Designing a minibinder against a DUF4268 protein

The target is a protein containing DUF4268, a domain of unknown function.

Target sequence: MFSKEESRQLRELFWTSFGKSFPRKWVLYDTKIKGFSFKFHFDTKTAFVTLDVEEDLENRIKHWEKLESLKSILKEDYLPDAIFEEEFLLDNGKEISRIYVPLEQKVSIHNKNTWQEVMEFFNDKMDKFEMFFEDYADILKDD

The starting minibinder has 66 residues: DDDDDDFLLKIEYDEDDDEVHYSSRGADGLSREEIYSQFAIFLNAFGDEMSDAAKEELLEVIRELQ

Predicted starting complex, target first:
Amino acid sequence: MFSKEESRQLRELFWTSFGKSFPRKWVLYDTKIKGFSFKFHFDTKTAFVTLDVEEDLENRIKHWEKLESLKSILKEDYLPDAIFEEEFLLDNGKEISRIYVPLEQKVSIHNKNTWQEVMEFFNDKMDKFEMFFEDYADILKDD
Amino acid sequence: DDDDDDFLLKIEYDEDDDEVHYSSRGADGLSREEIYSQFAIFLNAFGDEMSDAAKEELLEVIRELQ
């Protein structure tokens, strides 16, 4: 039911509101490890937080092996619902490796009634994801 | 309008010009961390729709806030 312009305005409003409601310094792109980035994702069907590895295949495999070795720790102490996808295909055809935590409830960026729940989910799960990353950053940086 | 009067920092990407535009009302009351957060979240949300050049310009703004 929303025009292209209306949909873009809703996206702008959501992300502006999230930044105002939770004005902390999220790591996101600034992980200090090449190819690693954290992202928030929210569209008309799903919301999730993710740690992405975007790098040439050789380096991506090395990074992923380290992440896999920490899988039990991540799931037991931080994010029980984390899903590991070594081969995740982006819409543009690029293959990355991704660890993500999906929001189980039905949400949509076109439905403002779901926005508060999504913002609280983003704040809670990304905080835990970043704690994991900070706790294990030295291991992840090593060859 | 009411939305314009309530915001302190608004960020937009203009695809036609390949430029990031931003405006503020009362941004003097925002901390450096709050401004950083809004720019970083914008890059997260809209970065895939931006050219590499536009993303680099946005990253330069973010780096100056750190």
């Amino acid at each position: 039911m929303f025009s292209k312009e209306e949909s873009r305005q809703l996206r702008e409003l959501f992300w502006t509101s999230f930044g105002k409601s939770f004005p902390r310094k999220w790591v996101l792109y600034d992980t200090k490890i090449k190819g690693f980035s954290f992202k928030f994702h929210f569209d008309t069907k799903t919301a999730f937080v993710t740690l992405d590895v975007e790098e040439d295949l050789e380096n991506r495999i090395k990074h992923w092996e380290k992440l896999e070795s920490l899988k039990s720790i991540l799931k037991e102490d931080y994010l029980p619902d984390a899903i590991f996808e070594e081969e995740f295909l982006l819409d543009n055809g690029k293959e990355i490796s991704r660890i993500y935590v999906p929001l189980e409830q039905k949400v949509s960026i076109h439905n403002k009634n779901t926005w508060q729940e999504v913002m609280e989910f983003f704040n809670d799960k990304m905080d835990k994801f970043e704690m994991f990353f900070e706790d294990y950053a030295d291991i992840l940086k090593d060859d | 309008d009411d939305d314009d009067d309530d915001f302190l920092l608004k960020i937009e990407y203009d695809e036609d010009d390949d430029e990031v535009h931003y405006s503020s009302r009362g941004a003097d009351g925002l901390s450096r961390e709050e401004i950083y957060s809004q720019f970083a979240i914008f890059l997260n949300a809209f970065g895939d729709e931006m050219s590499d050049a536009a993303k680099e310009e946005l990253l330069e703004v973010i780096r100056e806030l750190q």

The site spans a target helix bearing Arg11, Glu12, Trp15, Thr16, Phe18, Gly19 and Lys20, a loop from Phe22 to Tyr29, and a strand carrying Phe40. Every structure and binding outcome here comes from a model's predictions, not from measurement. Each mutant is compared with the baseline, the best design up to that point.

1. With p.Leu43Trp, p.Asn44Gln and p.Phe46Trp, the design is far less likely to bind, by the model. In the baseline's first helix, Leu43 meets target Tyr29, Asn44 hydrogen-bonds to the target's Phe40 backbone, and Phe46 covers target Arg11, Glu12 and Trp15. Enlarging all three may crowd this face, though the mutant has no reliable placement to inspect.

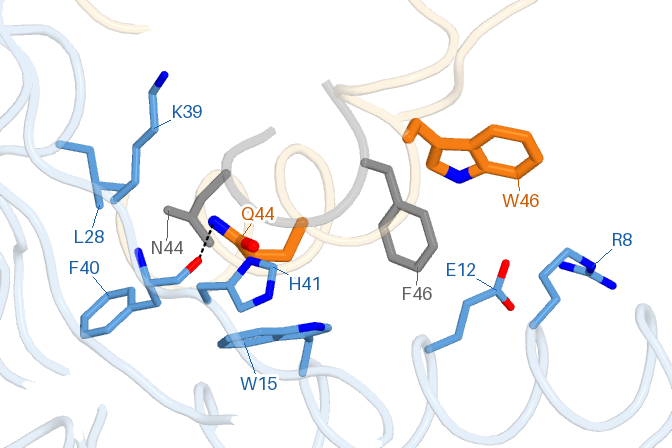
p.Asn44Gln and p.Phe46Trp near target Trp15 and Phe40, with old side chains gray, new ones orange and target residues blue. Only one of the repeated predictions is pictured each time, with dashes for its possible hydrogen bonds; a bond that most other predictions lack is treated as absent in the text.

2. The combination p.Glu34Asp, p.Gln38Glu and p.Ala40Val scores far below the baseline and cannot be positioned with confidence. The original first-helix residues touch target Pro23, Gly19 and, faintly, Leu28, respectively. A charge close to Gly19 could be costly, since burying a carboxylate strips away its water.

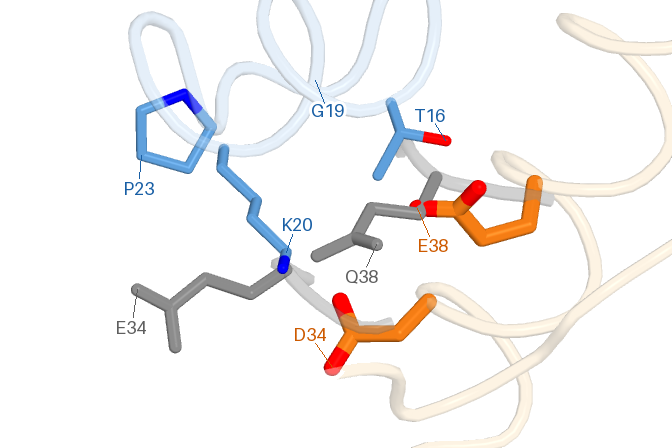
p.Gln38Glu and p.Glu34Asp beside target Gly19, Lys20 and Pro23.

3. Together, p.Asp6Ser, p.Glu49Val and p.Leu59Ile are predicted to destabilize the complex severely. Binder Asp6 makes a backbone hydrogen bond to target Lys20, and second-helix Leu59 touches target Tyr29. The new arrangement is uncertain, but valine cannot replace Glu49's salt bridge to target Arg11.

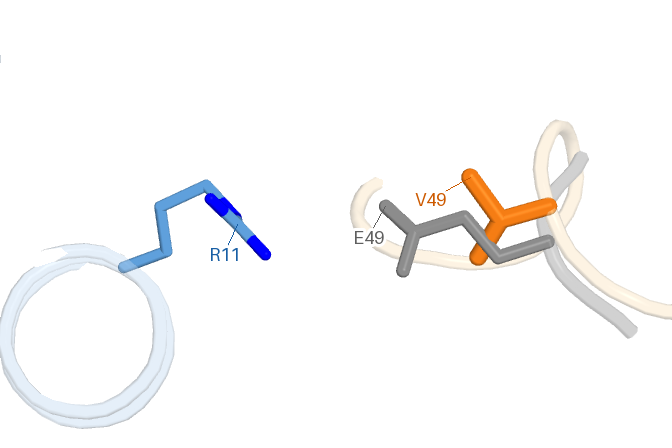
p.Glu49Val beside target Arg11.

4. The mutant carrying p.Ile41Asp and p.Leu59Met is a much poorer predicted binder, with no dependable binding mode. Binder Ile41 lies against target Trp15 and Phe18. Putting a charge among those rings seems a likelier culprit than offering methionine to target Tyr29.

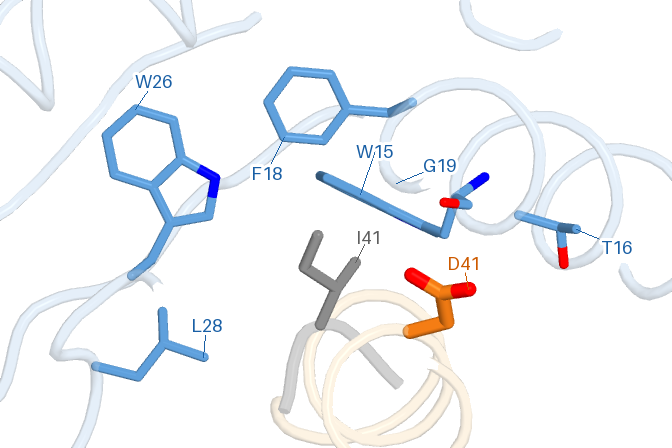
p.Ile41Asp among target Trp15, Phe18 and Trp26.

5. Pairing p.Leu43Asn with p.Leu59Ile is expected to hurt greatly. Both binder leucines rest against target Tyr29, and polar asparagine plausibly makes a poor partner for its ring. The model cannot settle on a complex, so that remains an inference.

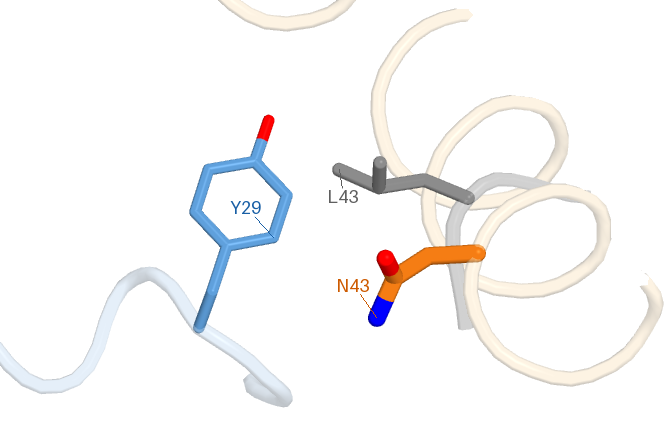
p.Leu43Asn beside target Tyr29.

6. With p.Leu9Ile, p.Glu34Lys and p.Asn44Ser, the design scores far below the baseline and lacks a trustworthy placement. Binder Leu9 only grazes target Thr16, while Glu34 touches target Pro23. Serine may be too short to reproduce Asn44's hydrogen bond to the target's Phe40 backbone.

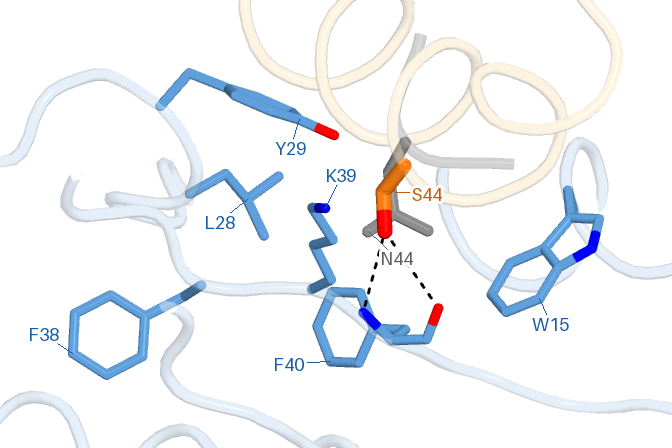
p.Asn44Ser near target Lys39 and Phe40.

7. By the model, p.Phe7His, p.Leu9Ala and p.Glu33Lys make binding far less likely. The first two alter loop residues that skim target Lys20 and Thr16. The third reverses a charge next to target Lys25, so repulsion is plausible, although no credible complex emerges to check.

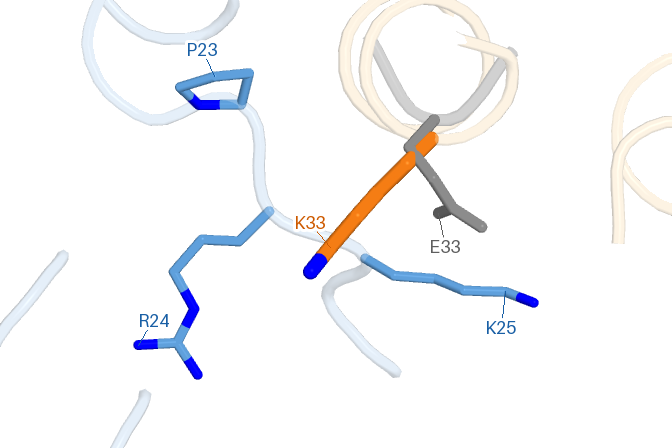
p.Glu33Lys beside target Pro23, Arg24 and Lys25.

8. The mutations p.Asp3Leu, p.Leu8Pro and p.Ile41Leu give a better predicted binder, which becomes the baseline. Binder Leu41 keeps target Phe18 and trades Trp15 for Phe40, perhaps because its branching suits this aromatic patch. Binder Leu3 gains a contact with target Trp115, while Pro8 makes no steady one. Binder Phe7 also settles against target Thr16 and Lys20 as Asp6 loses its hydrogen bond, so the credit cannot be assigned.

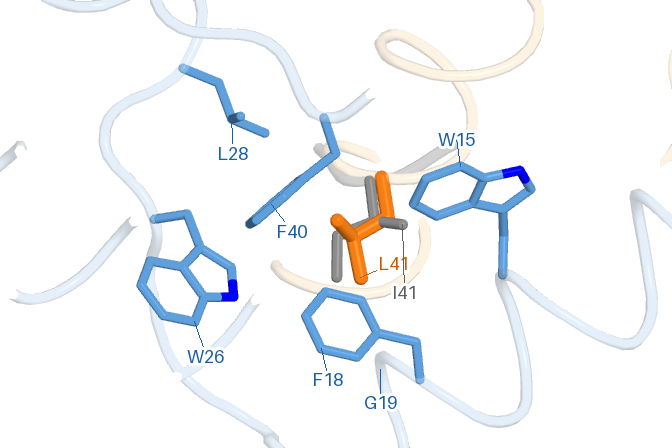
p.Ile41Leu among target Trp15, Phe18 and Phe40.

9. Adding p.Leu9Ala and p.Glu12Asp is predicted to destabilize the complex greatly. Binder residue 9 loses a faint contact with target Thr16, and strand residue 12 no longer sits near the like charge of target Glu12. These changes hardly explain the result, but elsewhere binder Leu3, Phe7 and Ile62 lose target Trp115, Lys20 and Tyr29, respectively.

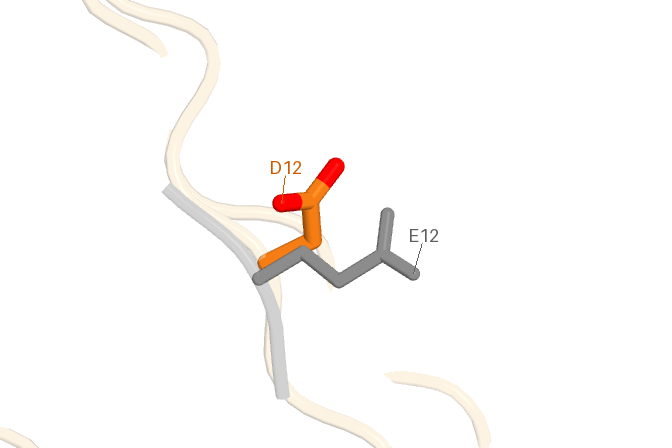
p.Glu12Asp, with the old binder overlaid on the new pose and no target residue close enough to draw.

10. The mutant with p.Ser37Lys, p.Asp48Ala and p.Gln66Leu scores far below the baseline. Binder Ser37 hydrogen-bonds to the target's Arg24 backbone, whereas lysine bonds to that of Gly19 and brings positive charge up against Arg24, possibly a poor match. Binder Ala48 gives up a faint contact with target Lys39, and Leu66 touches target Asp30 without glutamine's hydrogen bond.

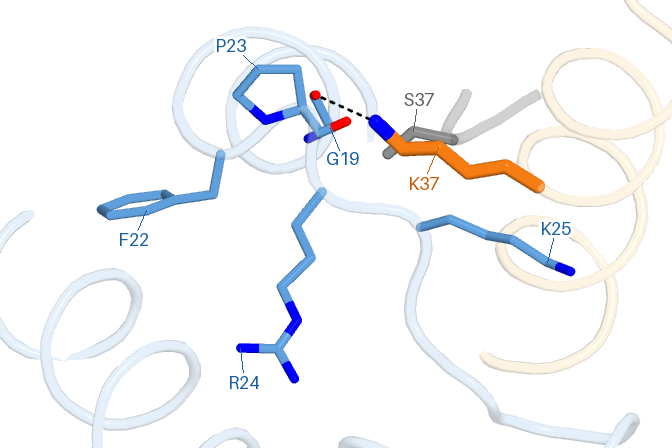
p.Ser37Lys near target Gly19, Pro23 and Arg24.

11. Combining p.Asp5Phe, p.Ser37Asp and p.Leu43Phe is expected to hurt. Binder Phe5 finds no steady partner, and Phe43 meets target Tyr29 just as leucine does. Binder Asp37 merely brushes target Arg24 and Lys25, so the loss of serine's backbone hydrogen bond may matter.

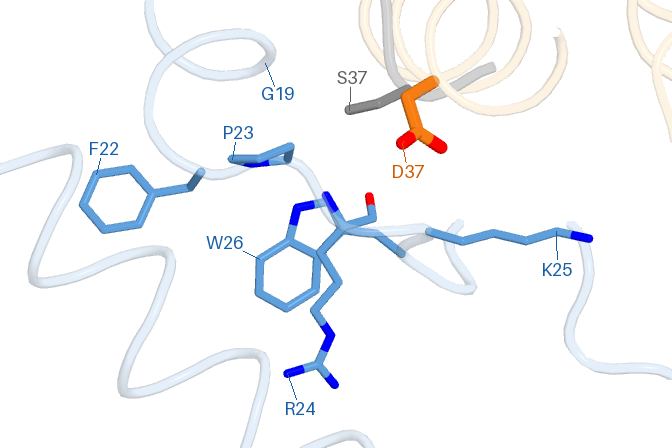
p.Ser37Asp near target Arg24 and Lys25.

12. With p.Tyr13Phe, p.Ser37Asp and p.Ala40Arg, the design is a poorer predicted binder. Binder Asp37 now forms a salt bridge with target Lys25, Arg40 hydrogen-bonds to target Tyr29 and the Trp26 and Val27 backbone, and Phe13's backbone bonds to target Glu12. These gains apparently fail to offset losses that include binder Ser37's bond to target Arg24, Ile62's contact with Tyr29 and Gln66's bond to Asp30.

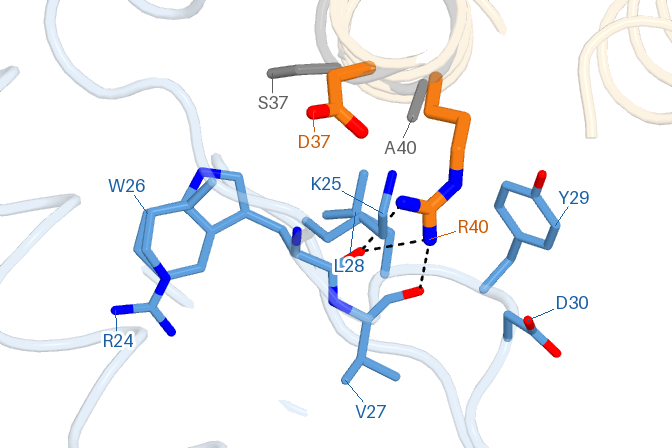
p.Ala40Arg and p.Ser37Asp along the target loop from Arg24 to Asp30.

13. The pair p.Phe7Val and p.Leu9Val leaves the design less likely to bind, by the model. Binder Phe7 spans target Thr16 and Lys20, but valine only grazes Thr16, and Val9 has no steady contact. The smaller side chains probably leave this helix surface less covered.

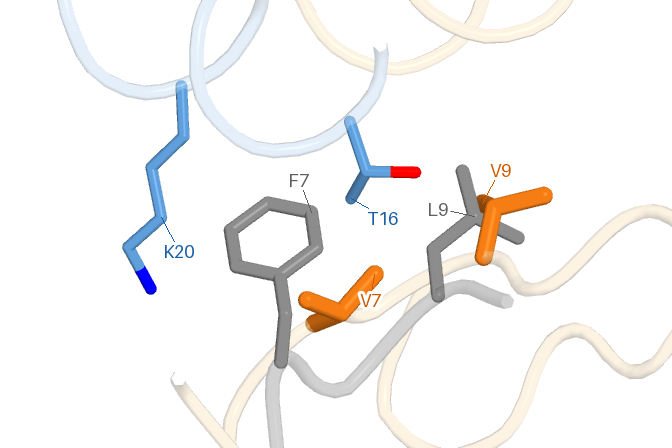
p.Phe7Val and p.Leu9Val near target Thr16 and Lys20.

14. A mutant bearing p.Leu3Met, p.Glu34Lys and p.Gln38Ile scores below the baseline. Binder Ile38 trades glutamine's hydrogen bond to the target's Thr16 backbone for contact across Thr16, Gly19 and Lys20. Binder Met3 loses target Trp115, while Lys34 keeps target Pro23 but adds positive charge near a basic loop. Any of these could contribute.

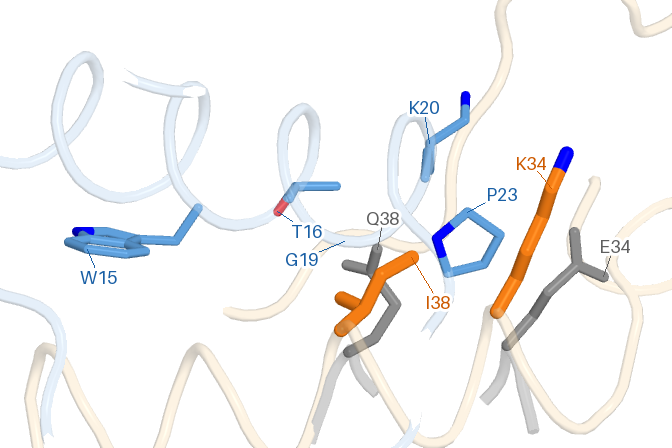
p.Gln38Ile and p.Glu34Lys near target Thr16, Gly19, Lys20 and Pro23.

15. Together, p.Ser23Thr, p.Ala45Gly and p.Leu59Arg are predicted to stabilize the complex, and all three are carried forward. Binder Gly45 keeps the backbone hydrogen bond to target Arg11 but gives up Trp15, which binder Leu41 now reaches; removing the methyl group may let the helix sit closer. Binder Arg59 still lies against target Tyr29, Thr23 stays off the interface, and Asp48 gains a salt bridge to target Lys39.

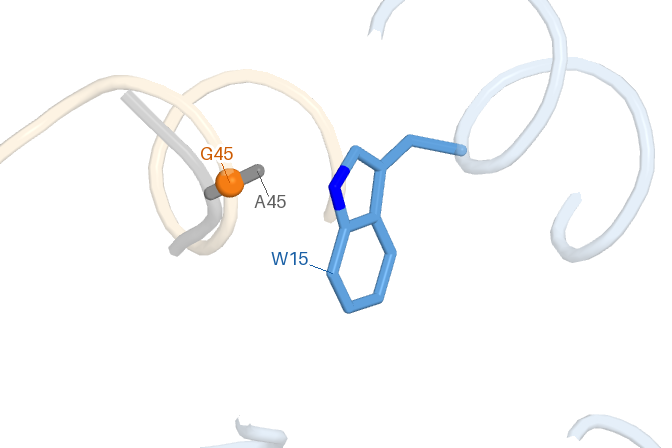
p.Ala45Gly beside target Trp15.

16. The mutations p.Phe7Met, p.Lys10Ile and p.Leu43Tyr are expected to hurt. Binder Tyr43 retains target Tyr29, and residue 10 has no steady contact before or after. Binder Met7 loses both target Thr16 and Lys20, suggesting that phenylalanine's broad ring serves better here.

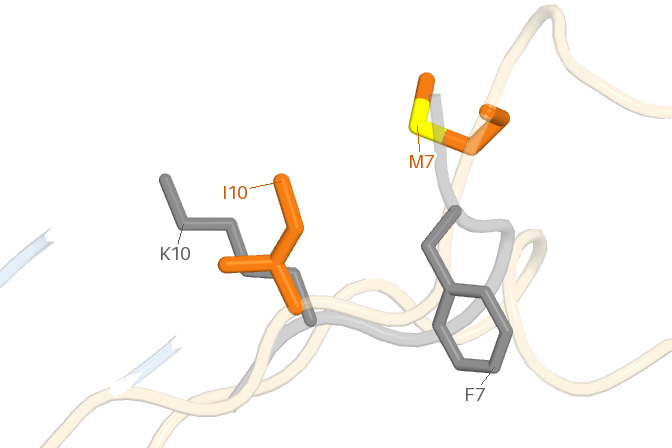
p.Phe7Met and p.Lys10Ile, with the old binder overlaid on the new pose and no target residue close enough to draw.

17. With p.Gln38Met and p.Glu49Asp, the design is more likely to bind, by the model, and becomes the baseline. Binder Met38 replaces glutamine's hydrogen bond with contact across target Thr16, Gly19 and Lys20. Isoleucine reaches the same residues in mutant 14, so methionine's flexibility or the accompanying mutations may make the difference. Binder Asp49 preserves the salt bridge to target Arg11, although Asp48 loses its bridge to Lys39.

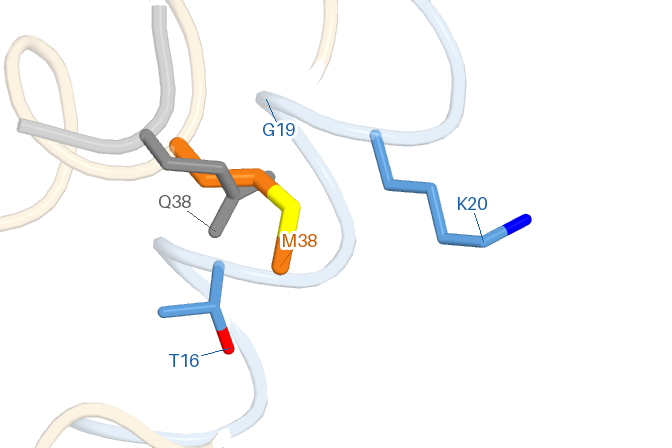
p.Gln38Met against target Thr16, Gly19 and Lys20.

18. Introducing p.Leu41Phe, p.Phe42Arg and p.Asn44Phe gives a much poorer predicted binder that the model cannot place reliably. Binder Leu41 nestles among target Phe18, Gly19, Trp26 and Phe40, where a ring may not fit. Binder Phe42, which touches target Glu12, becomes charged, and Phe44's side chain cannot hydrogen-bond to the target's Phe40 backbone.

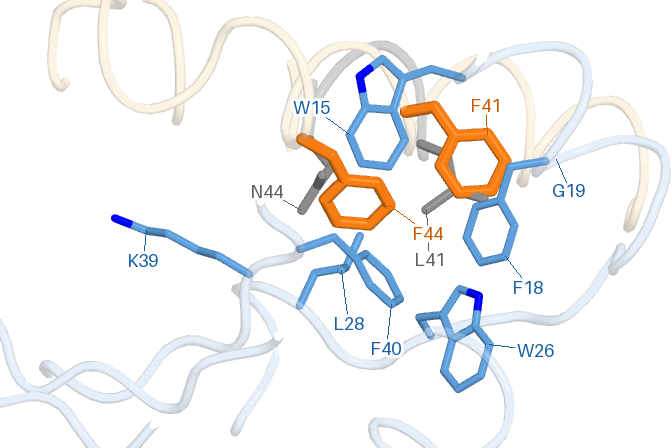
p.Leu41Phe and p.Asn44Phe near target Phe18, Trp26 and Phe40.

The best design overall is mutant 17, which also carries the mutations of mutants 8 and 15. It scores far above the start, with a confidently modelled interface.

Final sequence: DDLDDDFPLKIEYDEDDDEVHYTSRGADGLSREEIYSMFALFLNGFGDDMSDAAKEELREVIRELQ

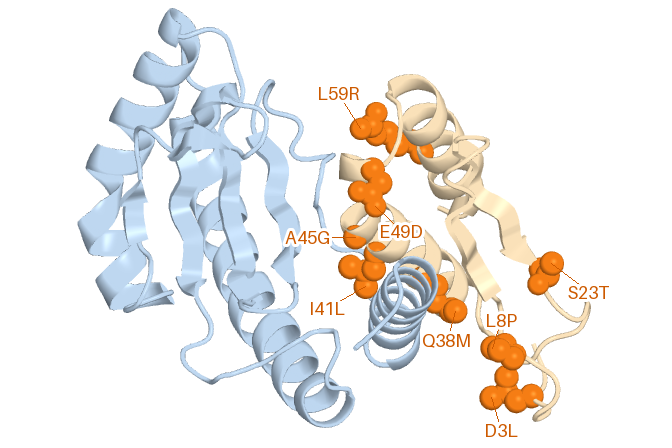
The whole final complex, with the target pale blue, the binder pale orange and side chains that differ from the start as orange spheres.

Because the mutations come in groups, each position's preference is an inference. The predictions favor an interface built on the binder's first helix: leucine at 41 in the target's aromatic patch, methionine at 38 over target Gly19, and glycine at 45 near target Arg11. They also favor serine at 37 and asparagine at 44 for hydrogen bonds to the target backbone, and an acid at 49 for target Arg11. At the edges, binder Phe7 covers target Lys20, Phe46 lies along target Arg8, Arg11 and Glu12, and Leu43 and Arg59 meet target Tyr29.

The modelled results argue against charge at binder positions 37 and 41, rings at 41, 43 and 44, replacing Phe7 or Asn44, and lysine at 33 or 34 beside the target's basic loop. Extra polar contacts alone do not ensure better predicted binding.